User: The target is a bacterial single-stranded DNA-binding protein: MRSVNKVILMGNLAAAPEMRSTPTGKNIATFSLATNNEWRNSAGENQRSTDFHRVVVWNGLATQCEKFLKKGSAIYLEGRLHNRSYEGNDKKRHYVTEITAEQINFIRLKKTKDGDMVSLETQDDSDEE
The starting design is this minibinder: GIERIDVDRLELHPEENSIRLGDFTFPYDSVLSLQMKADNTTVIVRLPSGRLVEFLYRYPDAQ

The two are predicted to dock like this:
């Protein structure tokens, strides 16, 4: 039987990607993607939580992520789960669930006033009220 | 449909709020989609006429 392993996420980067290379010279980028959940509890109150997902990206896509993604970037991604383990410096087995991204879409390109990104239009960002 | 153009250059220029696609430059507000895949990135731009163009950038050493 063919298995299905598919992840779809949309959210914001918690920090800029970290770039590494394997001993065989393959590029790896990693970042944490924040996703928000909202619901009502049994008392009718609005609730929110944030999950952080460890995302791993390989090769050419990794290089593009390093170039274009930064803290706060809003993206949509598709990929797959990868469960792995390793022995840490404490000699204990650590288990990690990662998402290997296969496709990343920018939700929008925006600039800040402070020079990280500058809008060529008037200062129109998501914080405007 | 949508016209597709292959380009050999894709750069973000945040200081100008623009993206370079081959020999052309577009403001960020003209970009409807920027999708990065394993060996290429595609960018859909809306022209002032309202027409859509899809630019395809293949990474130079994606192998």
């Amino acid at each position: 039987m063919r298995s299905v392993n598919k992840v779809i996420l949309m959210g914001n980067l918690a920090a800029a990607p970290e770039m590494r290379s394997t001993p065989t010279g393959k590029n790896i980028a990693t970042f944490s993607l924040a996703t928000n959940n909202e619901w009502r509890n049994s008392a009718g109150e609005n609730q929110r939580s944030t999950d952080f997902h460890r995302v791993v990206v390989w090769n050419g896509l990794a290089t593009q992520c390093e170039k274009f993604l930064k803290k706060g970037s809003a993206i949509y991604l598709e990929g797959r789960l990868h469960n792995r383990s390793y022995e840490g410096n404490d000699k204990k087995r650590h288990y990690v669930t990662e998402i290997t991204a296969e496709q990343i879409n920018f939700i929008r390109l925006k600039k800040t006033k402070d020079g990280d990104m500058v809008s060529l239009e008037t200062q129109d960002d998501s914080d405007e009220e | 449909g949508i016209e597709r153009i292959d380009v050999d250059r894709l750069e973000l220029h945040p200081e100008e709020n623009s993206i370079r696609l081959g020999d052309f430059t577009f403001p960020y507000d003209s970009v409807l989609s920027l999708q990065m895949k394993a060996d290429n990135t595609t960018v859909i731009v809306r022209l002032p006429s309202g027409r859509l163009v899809e630019f395809l950038y293949r990474y130079p050493d994606a192998q």
How does it sit?

Advisor: Every structure and effect here comes from a computer model's assessment of the interface, not from measurement. Binder Leu34 and Met36 pair their backbones with target Phe106 and Ile104, strand against strand. Binder Leu10, Leu12 and Met36 meet Phe68 on a target helix, Tyr59 rests near that helix's start, and Tyr28 and Val31 cover target loop residue Leu109.

User: True or false: the binder with Val31→Leu and Gln35→Asp is predicted to bind less tightly than the start.

Advisor: True, so the start remains the parent sequence, the best so far. No reliable pose emerges. Val31 touches target Leu109, while Gln35 lies against target Gln103 and hydrogen-bonds to Asn105. The shorter, charged aspartate may serve those amides poorly, but either mutation could be responsible.

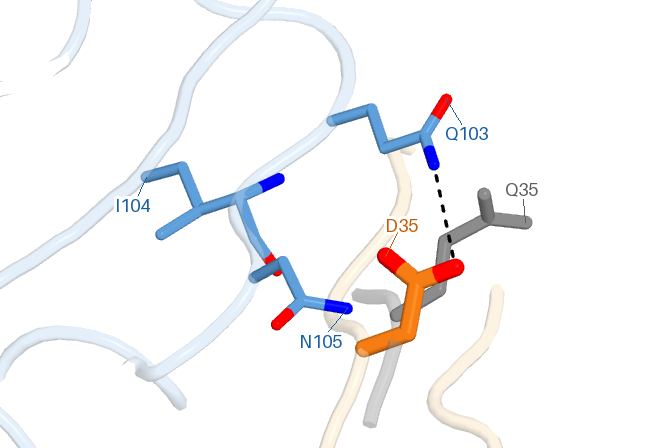
Gln35→Asp near target Gln103, Ile104 and Asn105, with the old side chain gray, the new orange and target residues blue. The close-ups each come from a single predicted structure, whose polar contacts are dashed; some don't hold up in repeat predictions, and the text doesn't count them.

User: Would Tyr28→Phe with Leu34→Ile likely compromise the hold on the target?

Advisor: Unlikely; the predicted hold is about the same, and the parent sequence stays. Ile34 keeps the backbone bond to target Phe106 and adds Phe68 and Leu109. Phe28 trades target Leu109 for Met117, and Gln35 loses its hydrogen bond, so gains and losses may cancel.

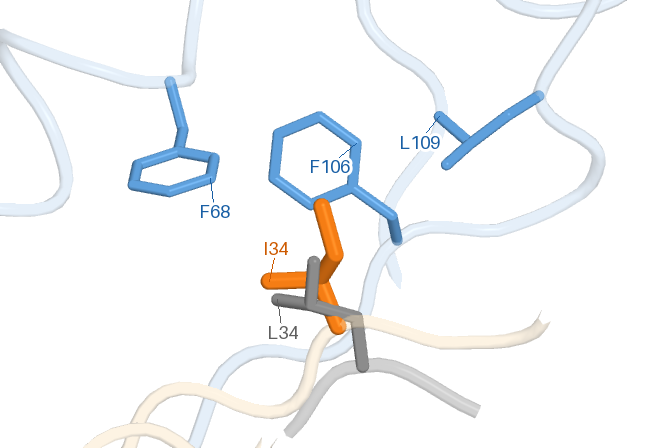
Leu34→Ile with target Phe68, Phe106 and Leu109.

User: Would Tyr28→Gln with Met36→Asp be a gain or a loss for binding?

Advisor: A large predicted loss, with no dependable pose, so both are dropped. Met36 nestles among target Gln64, Phe68, Leu69, Ile104 and Phe106, a mostly greasy pocket where a charge would be costly. Gln28 also removes the ring against target Leu109, so the blame cannot be assigned.

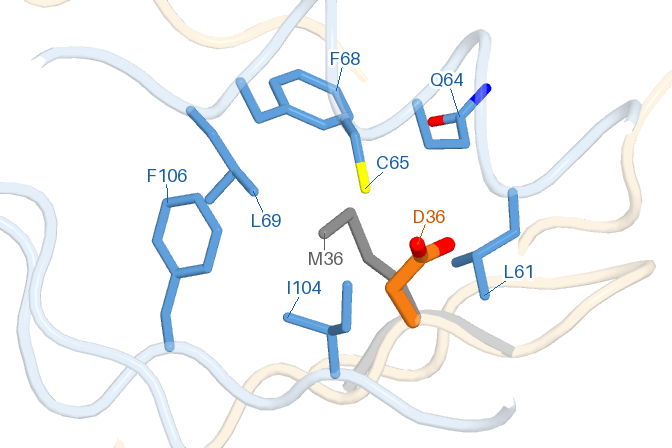
Met36→Asp, laid onto the earlier pose, among target Phe68, Leu69, Ile104 and Phe106.

User: True or false: Leu12→Gly with Asn17→Gln weakens predicted binding.

Advisor: False; it is roughly equal, and neither is kept. Gly12 only grazes target Phe68, Gln17 lets go of Lys111, and Tyr28 leaves Leu109. The pose shifts, however, bringing binder Ile19 and Leu34 onto Phe68, which may compensate.

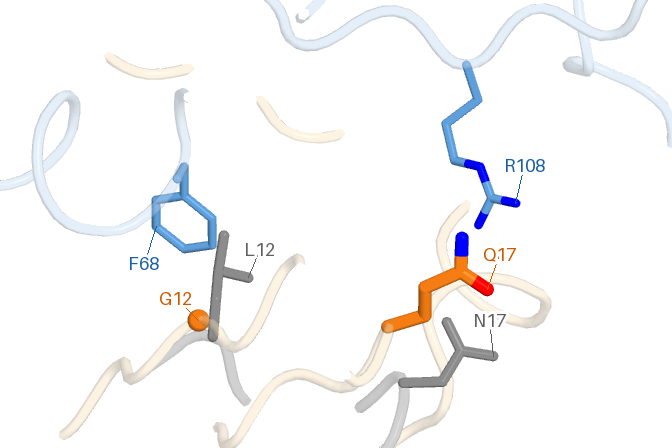
Asn17→Gln and Leu12→Gly near target Phe68 and Arg108, with the old binder laid onto the new pose.

User: Would the loop mutations Glu16→Asp and Ala38→Ser likely loosen the hold?

Advisor: Unlikely; the modelled hold hardly moves, so the parent sequence stands. Neither acid at 16 makes a lasting contact, and Ser38, like alanine, only brushes target Leu61 and Glu102.

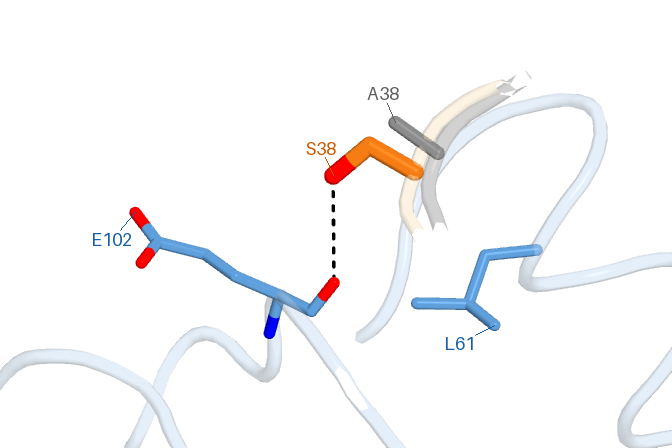
Ala38→Ser beside target Leu61 and Glu102.

User: Are Leu10→Val and Pro14→Tyr a gain or a loss?

Advisor: A predicted gain, and both enter the parent sequence. Val10 keeps leucine's contact with target Phe68. Where Pro14 only skims target Val118, Tyr14 reaches from its loop to hydrogen-bond with the Phe68 backbone and lie against Lys70. Binder Leu12 also gains target Leu109, and Tyr57 gains Gln64. Tyrosine's reach is a plausible cause, though this step does not isolate it.

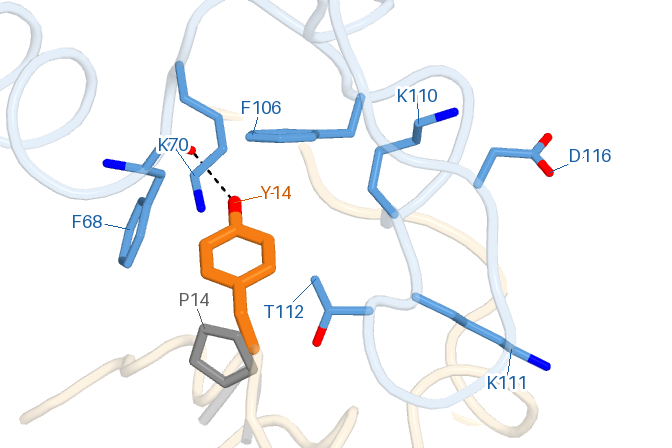
Pro14→Tyr with target residues including Phe68 and Lys70.

User: True or false: Tyr59→Trp binds less tightly in the prediction.

Advisor: True, by a wide margin, and it is discarded. The larger ring keeps target Gly60 and Gln64 and adds Leu61, so the contacts do not explain the drop. Touching more residues need not mean fitting better.

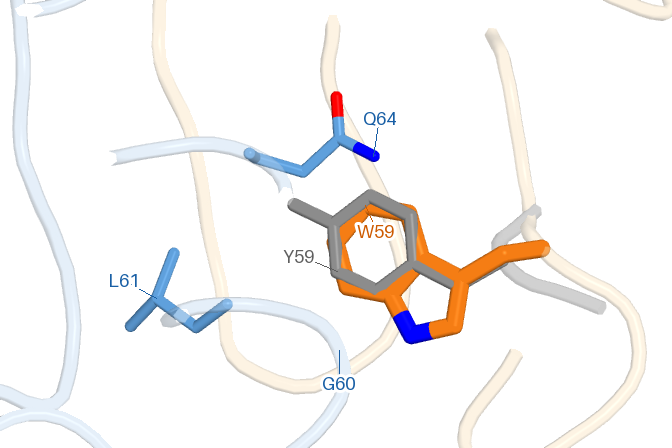
Tyr59→Trp against target Gly60, Leu61 and Gln64.

User: Would Tyr14→Glu with Gln35→His likely undermine the hold?

Advisor: Unlikely; it is predicted to stay level, and neither carries forward. Glu14 replaces tyrosine's contacts with a salt bridge to target Lys70. His35 hydrogen-bonds to target Gln103 instead of Asn105, while binder Lys37 loses Gln103. Both sites seem to accept another suitable polar partner.

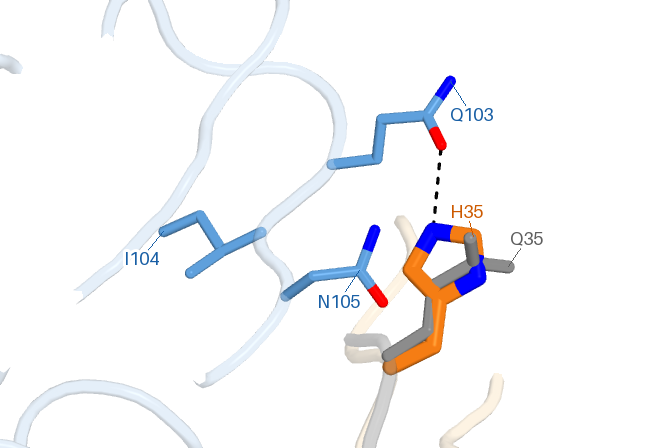
Gln35→His beside target Gln103, Ile104 and Asn105.

User: Gain or loss for Leu12→Glu?

Advisor: A computed loss, so leucine stays. In this parent sequence it touches target Phe68, Phe106 and Leu109, whereas glutamate retains only Phe68. The pose shifts, separating binder Tyr28 from Leu109 and Met36 from Phe106. A charge probably suits this hydrophobic patch poorly.

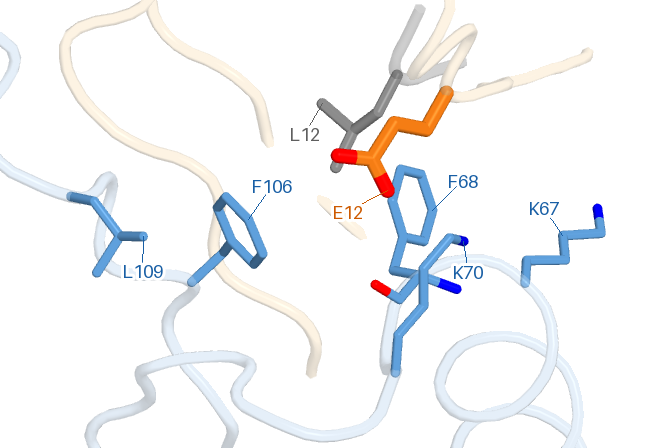
Leu12→Glu with target residues including Phe68, Phe106 and Leu109.

User: True or false: Leu12→Gly with Tyr14→Phe lowers predicted affinity.

Advisor: True, sharply; no trustworthy pose remains, and both are dropped. Glycine gives up leucine's hydrophobic contacts, and phenylalanine lacks the hydroxyl for bonding to the target Phe68 backbone. Gly12 is tolerated in an earlier step, so the hydroxyl or the combination may matter.

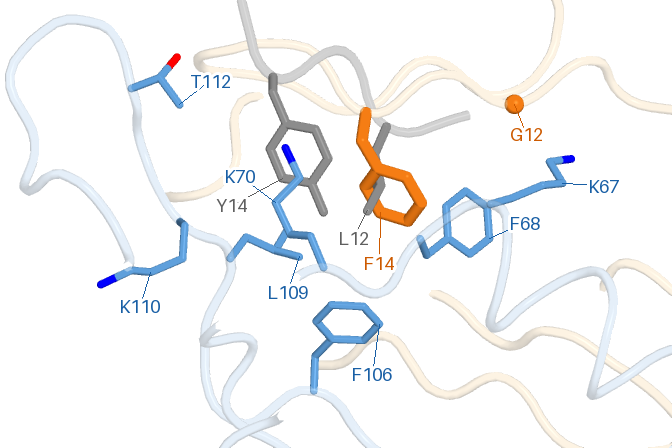
Tyr14→Phe and Leu12→Gly, laid onto the earlier pose, near target Phe68, Lys70, Phe106 and Leu109.

User: Would Asn17→Ala with Tyr28→Phe likely compromise the hold?

Advisor: Unlikely; it is expected to tighten, and both join the parent sequence. Position 17 barely reaches target Lys111 either way. Phe28 keeps target Leu109 and adds Lys110, though binder Met36 loses Phe68 and Tyr57 slips from Gln64. A purely hydrophobic ring may suit that loop, but Phe28 brings no net gain earlier alongside Ile34, so credit stays with the pair.

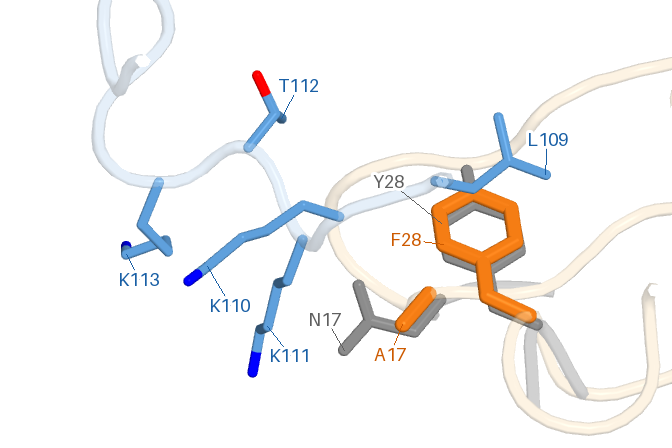
Tyr28→Phe and Asn17→Ala by the target stretch from Leu109 to Lys113.

User: Would Lys37→Glu, on the pairing strand, be a gain or a loss?

Advisor: Neither, by prediction, so lysine stays. It rests on target Gln103, while glutamate only skirts Leu61, Glu102 and Gln103, and binder Gln35 gains a hydrogen bond to Gln103. Charge here appears to matter little.

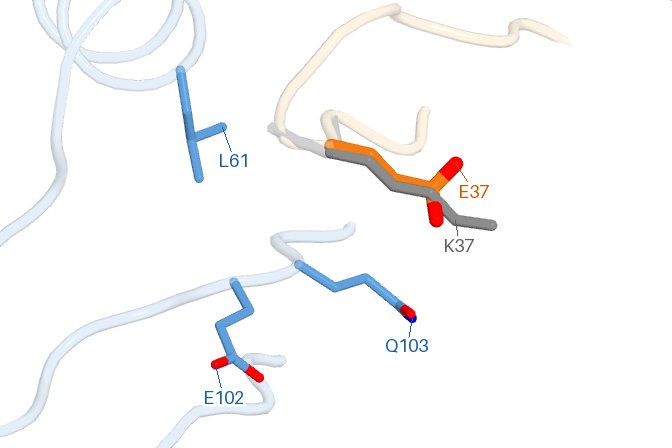
Lys37→Glu near target Leu61, Glu102 and Gln103.

User: True or false: Phe28→Met with Thr41→Glu is modelled to bind less tightly.

Advisor: True, far less, with no convincing pose, and neither is kept. Flexible methionine replaces the flat ring on target Leu109 and Lys110, and a longer, charged side chain replaces a threonine just grazing target Gln64. Either could be disruptive.

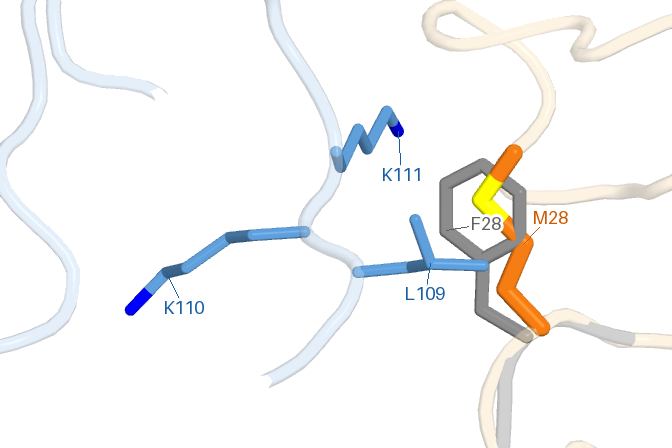
Phe28→Met, laid onto the earlier pose, beside target Leu109, Lys110 and Lys111.

User: Would Phe28→Tyr with Tyr57→Leu likely weaken the hold?

Advisor: Yes, the prediction is weaker, and the parent sequence stands. Locally little changes: Tyr28 still meets target Leu109 and Lys110, and position 57 still skims Gln64. Binder Met36 regains Phe68, but Tyr14 loses both its hydrogen bond and Lys70, which may be the indirect cost.

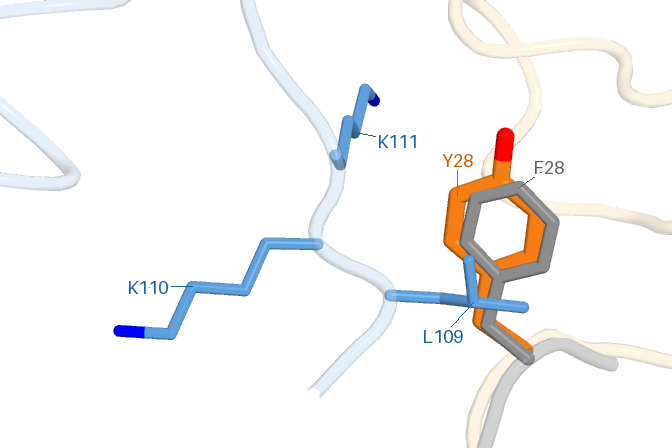
Phe28→Tyr beside target Leu109, Lys110 and Lys111.

User: Is Leu12→Pro, in a binder strand, a gain or a loss?

Advisor: A predicted gain, and it is carried forward. Proline gives up target Phe106 and Leu109, keeps Phe68 and adds Lys67. Binder Ile19 and Leu34 now meet Phe68, and Met36 exchanges target Leu69 for Cys65. Proline often disrupts strands, but here its compact ring may let neighbors close around Phe68 while retaining packing that glycine lacks.

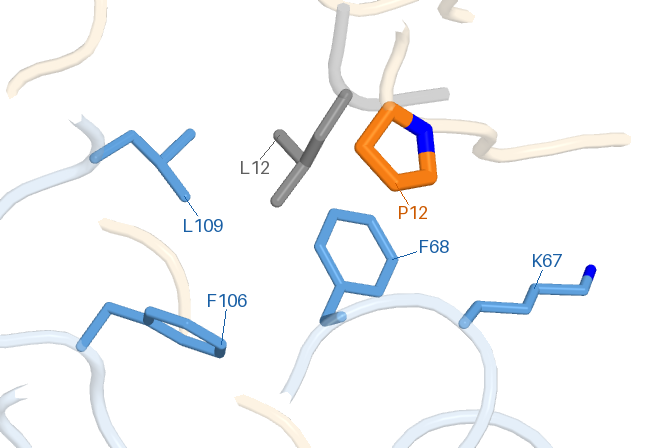
Leu12→Pro with target Lys67, Phe68, Phe106 and Leu109.

User: True or false: Gln35→Met with Tyr59→Phe reduces predicted binding.

Advisor: True, severely, leaving no reliable pose; both are dropped. Methionine cannot reproduce glutamine's hydrogen bond to target Asn105, and phenylalanine removes the hydroxyl from the ring against Gly60, Leu61 and Gln64. Either polar group may be needed.

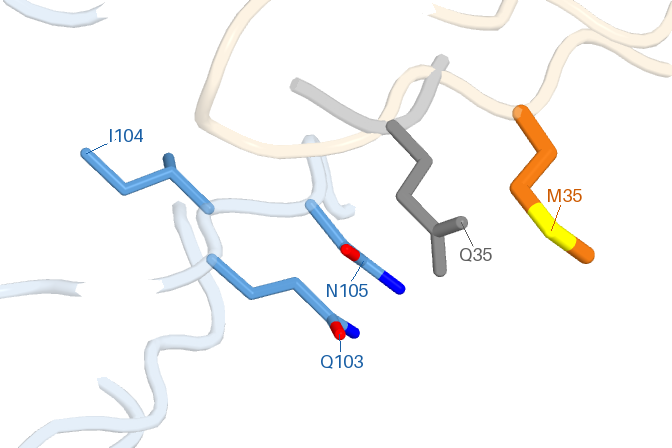
Gln35→Met, laid onto the earlier pose, by target Gln103, Ile104 and Asn105.

User: Would Thr41→Asn likely compromise the hold?

Advisor: Yes, the predicted hold is far weaker, with no settled pose, so threonine stays. In this parent sequence it hydrogen-bonds to target Gln64. Asparagine is also polar, but may miss that geometry or support the binder's strand less well than branched threonine.

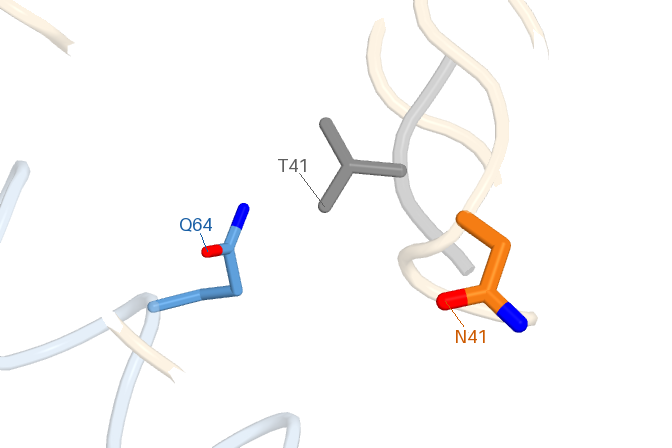
Thr41→Asn, laid onto the earlier pose, near target Gln64.

User: Which design comes out best?

Advisor: The one carrying Leu10→Val, Leu12→Pro, Pro14→Tyr, Asn17→Ala and Tyr28→Phe: GIERIDVDRVEPHYEEASIRLGDFTFPFDSVLSLQMKADNTTVIVRLPSGRLVEFLYRYPDAQ
It is predicted to bind far better than the start, with a confidently modelled interface.

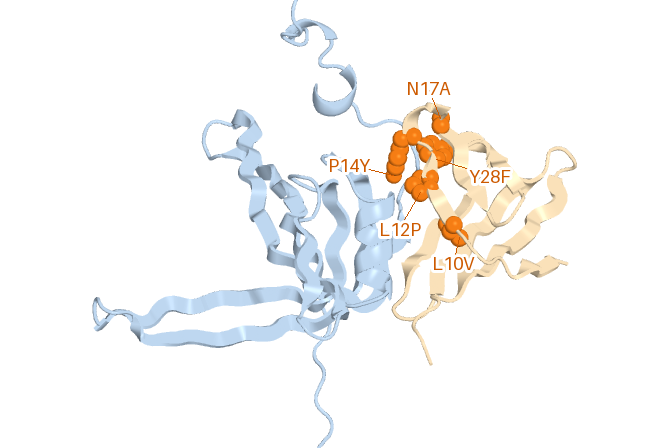
The final complex, target pale blue and binder pale orange, with side chains that differ from the start as orange spheres.

User: What does this target want from a binder?

Advisor: The predictions favor backbone pairing with target Ile104 and Phe106, with a hydrophobic residue at binder 34 and Met36 tucked between the target's strand and helix. They favor surrounding target Phe68 with nonpolar side chains, including Val10, Pro12 and Ile19, and covering Leu109 with Phe28 and Val31.

Around that core, they favor well-placed polar groups: tyrosine or perhaps glutamate at 14 facing target Lys70, glutamine or perhaps histidine at 35 facing Gln103 and Asn105, and Thr41 and Tyr59 at Gln64. Positions 16, 37 and 38 look tolerant.

They disfavor Glu12, Asn41 and Trp59, each on its own. Asp36, aspartate or methionine at 35, and nonaromatic residues at 28 also look risky, though these appear only in paired mutations.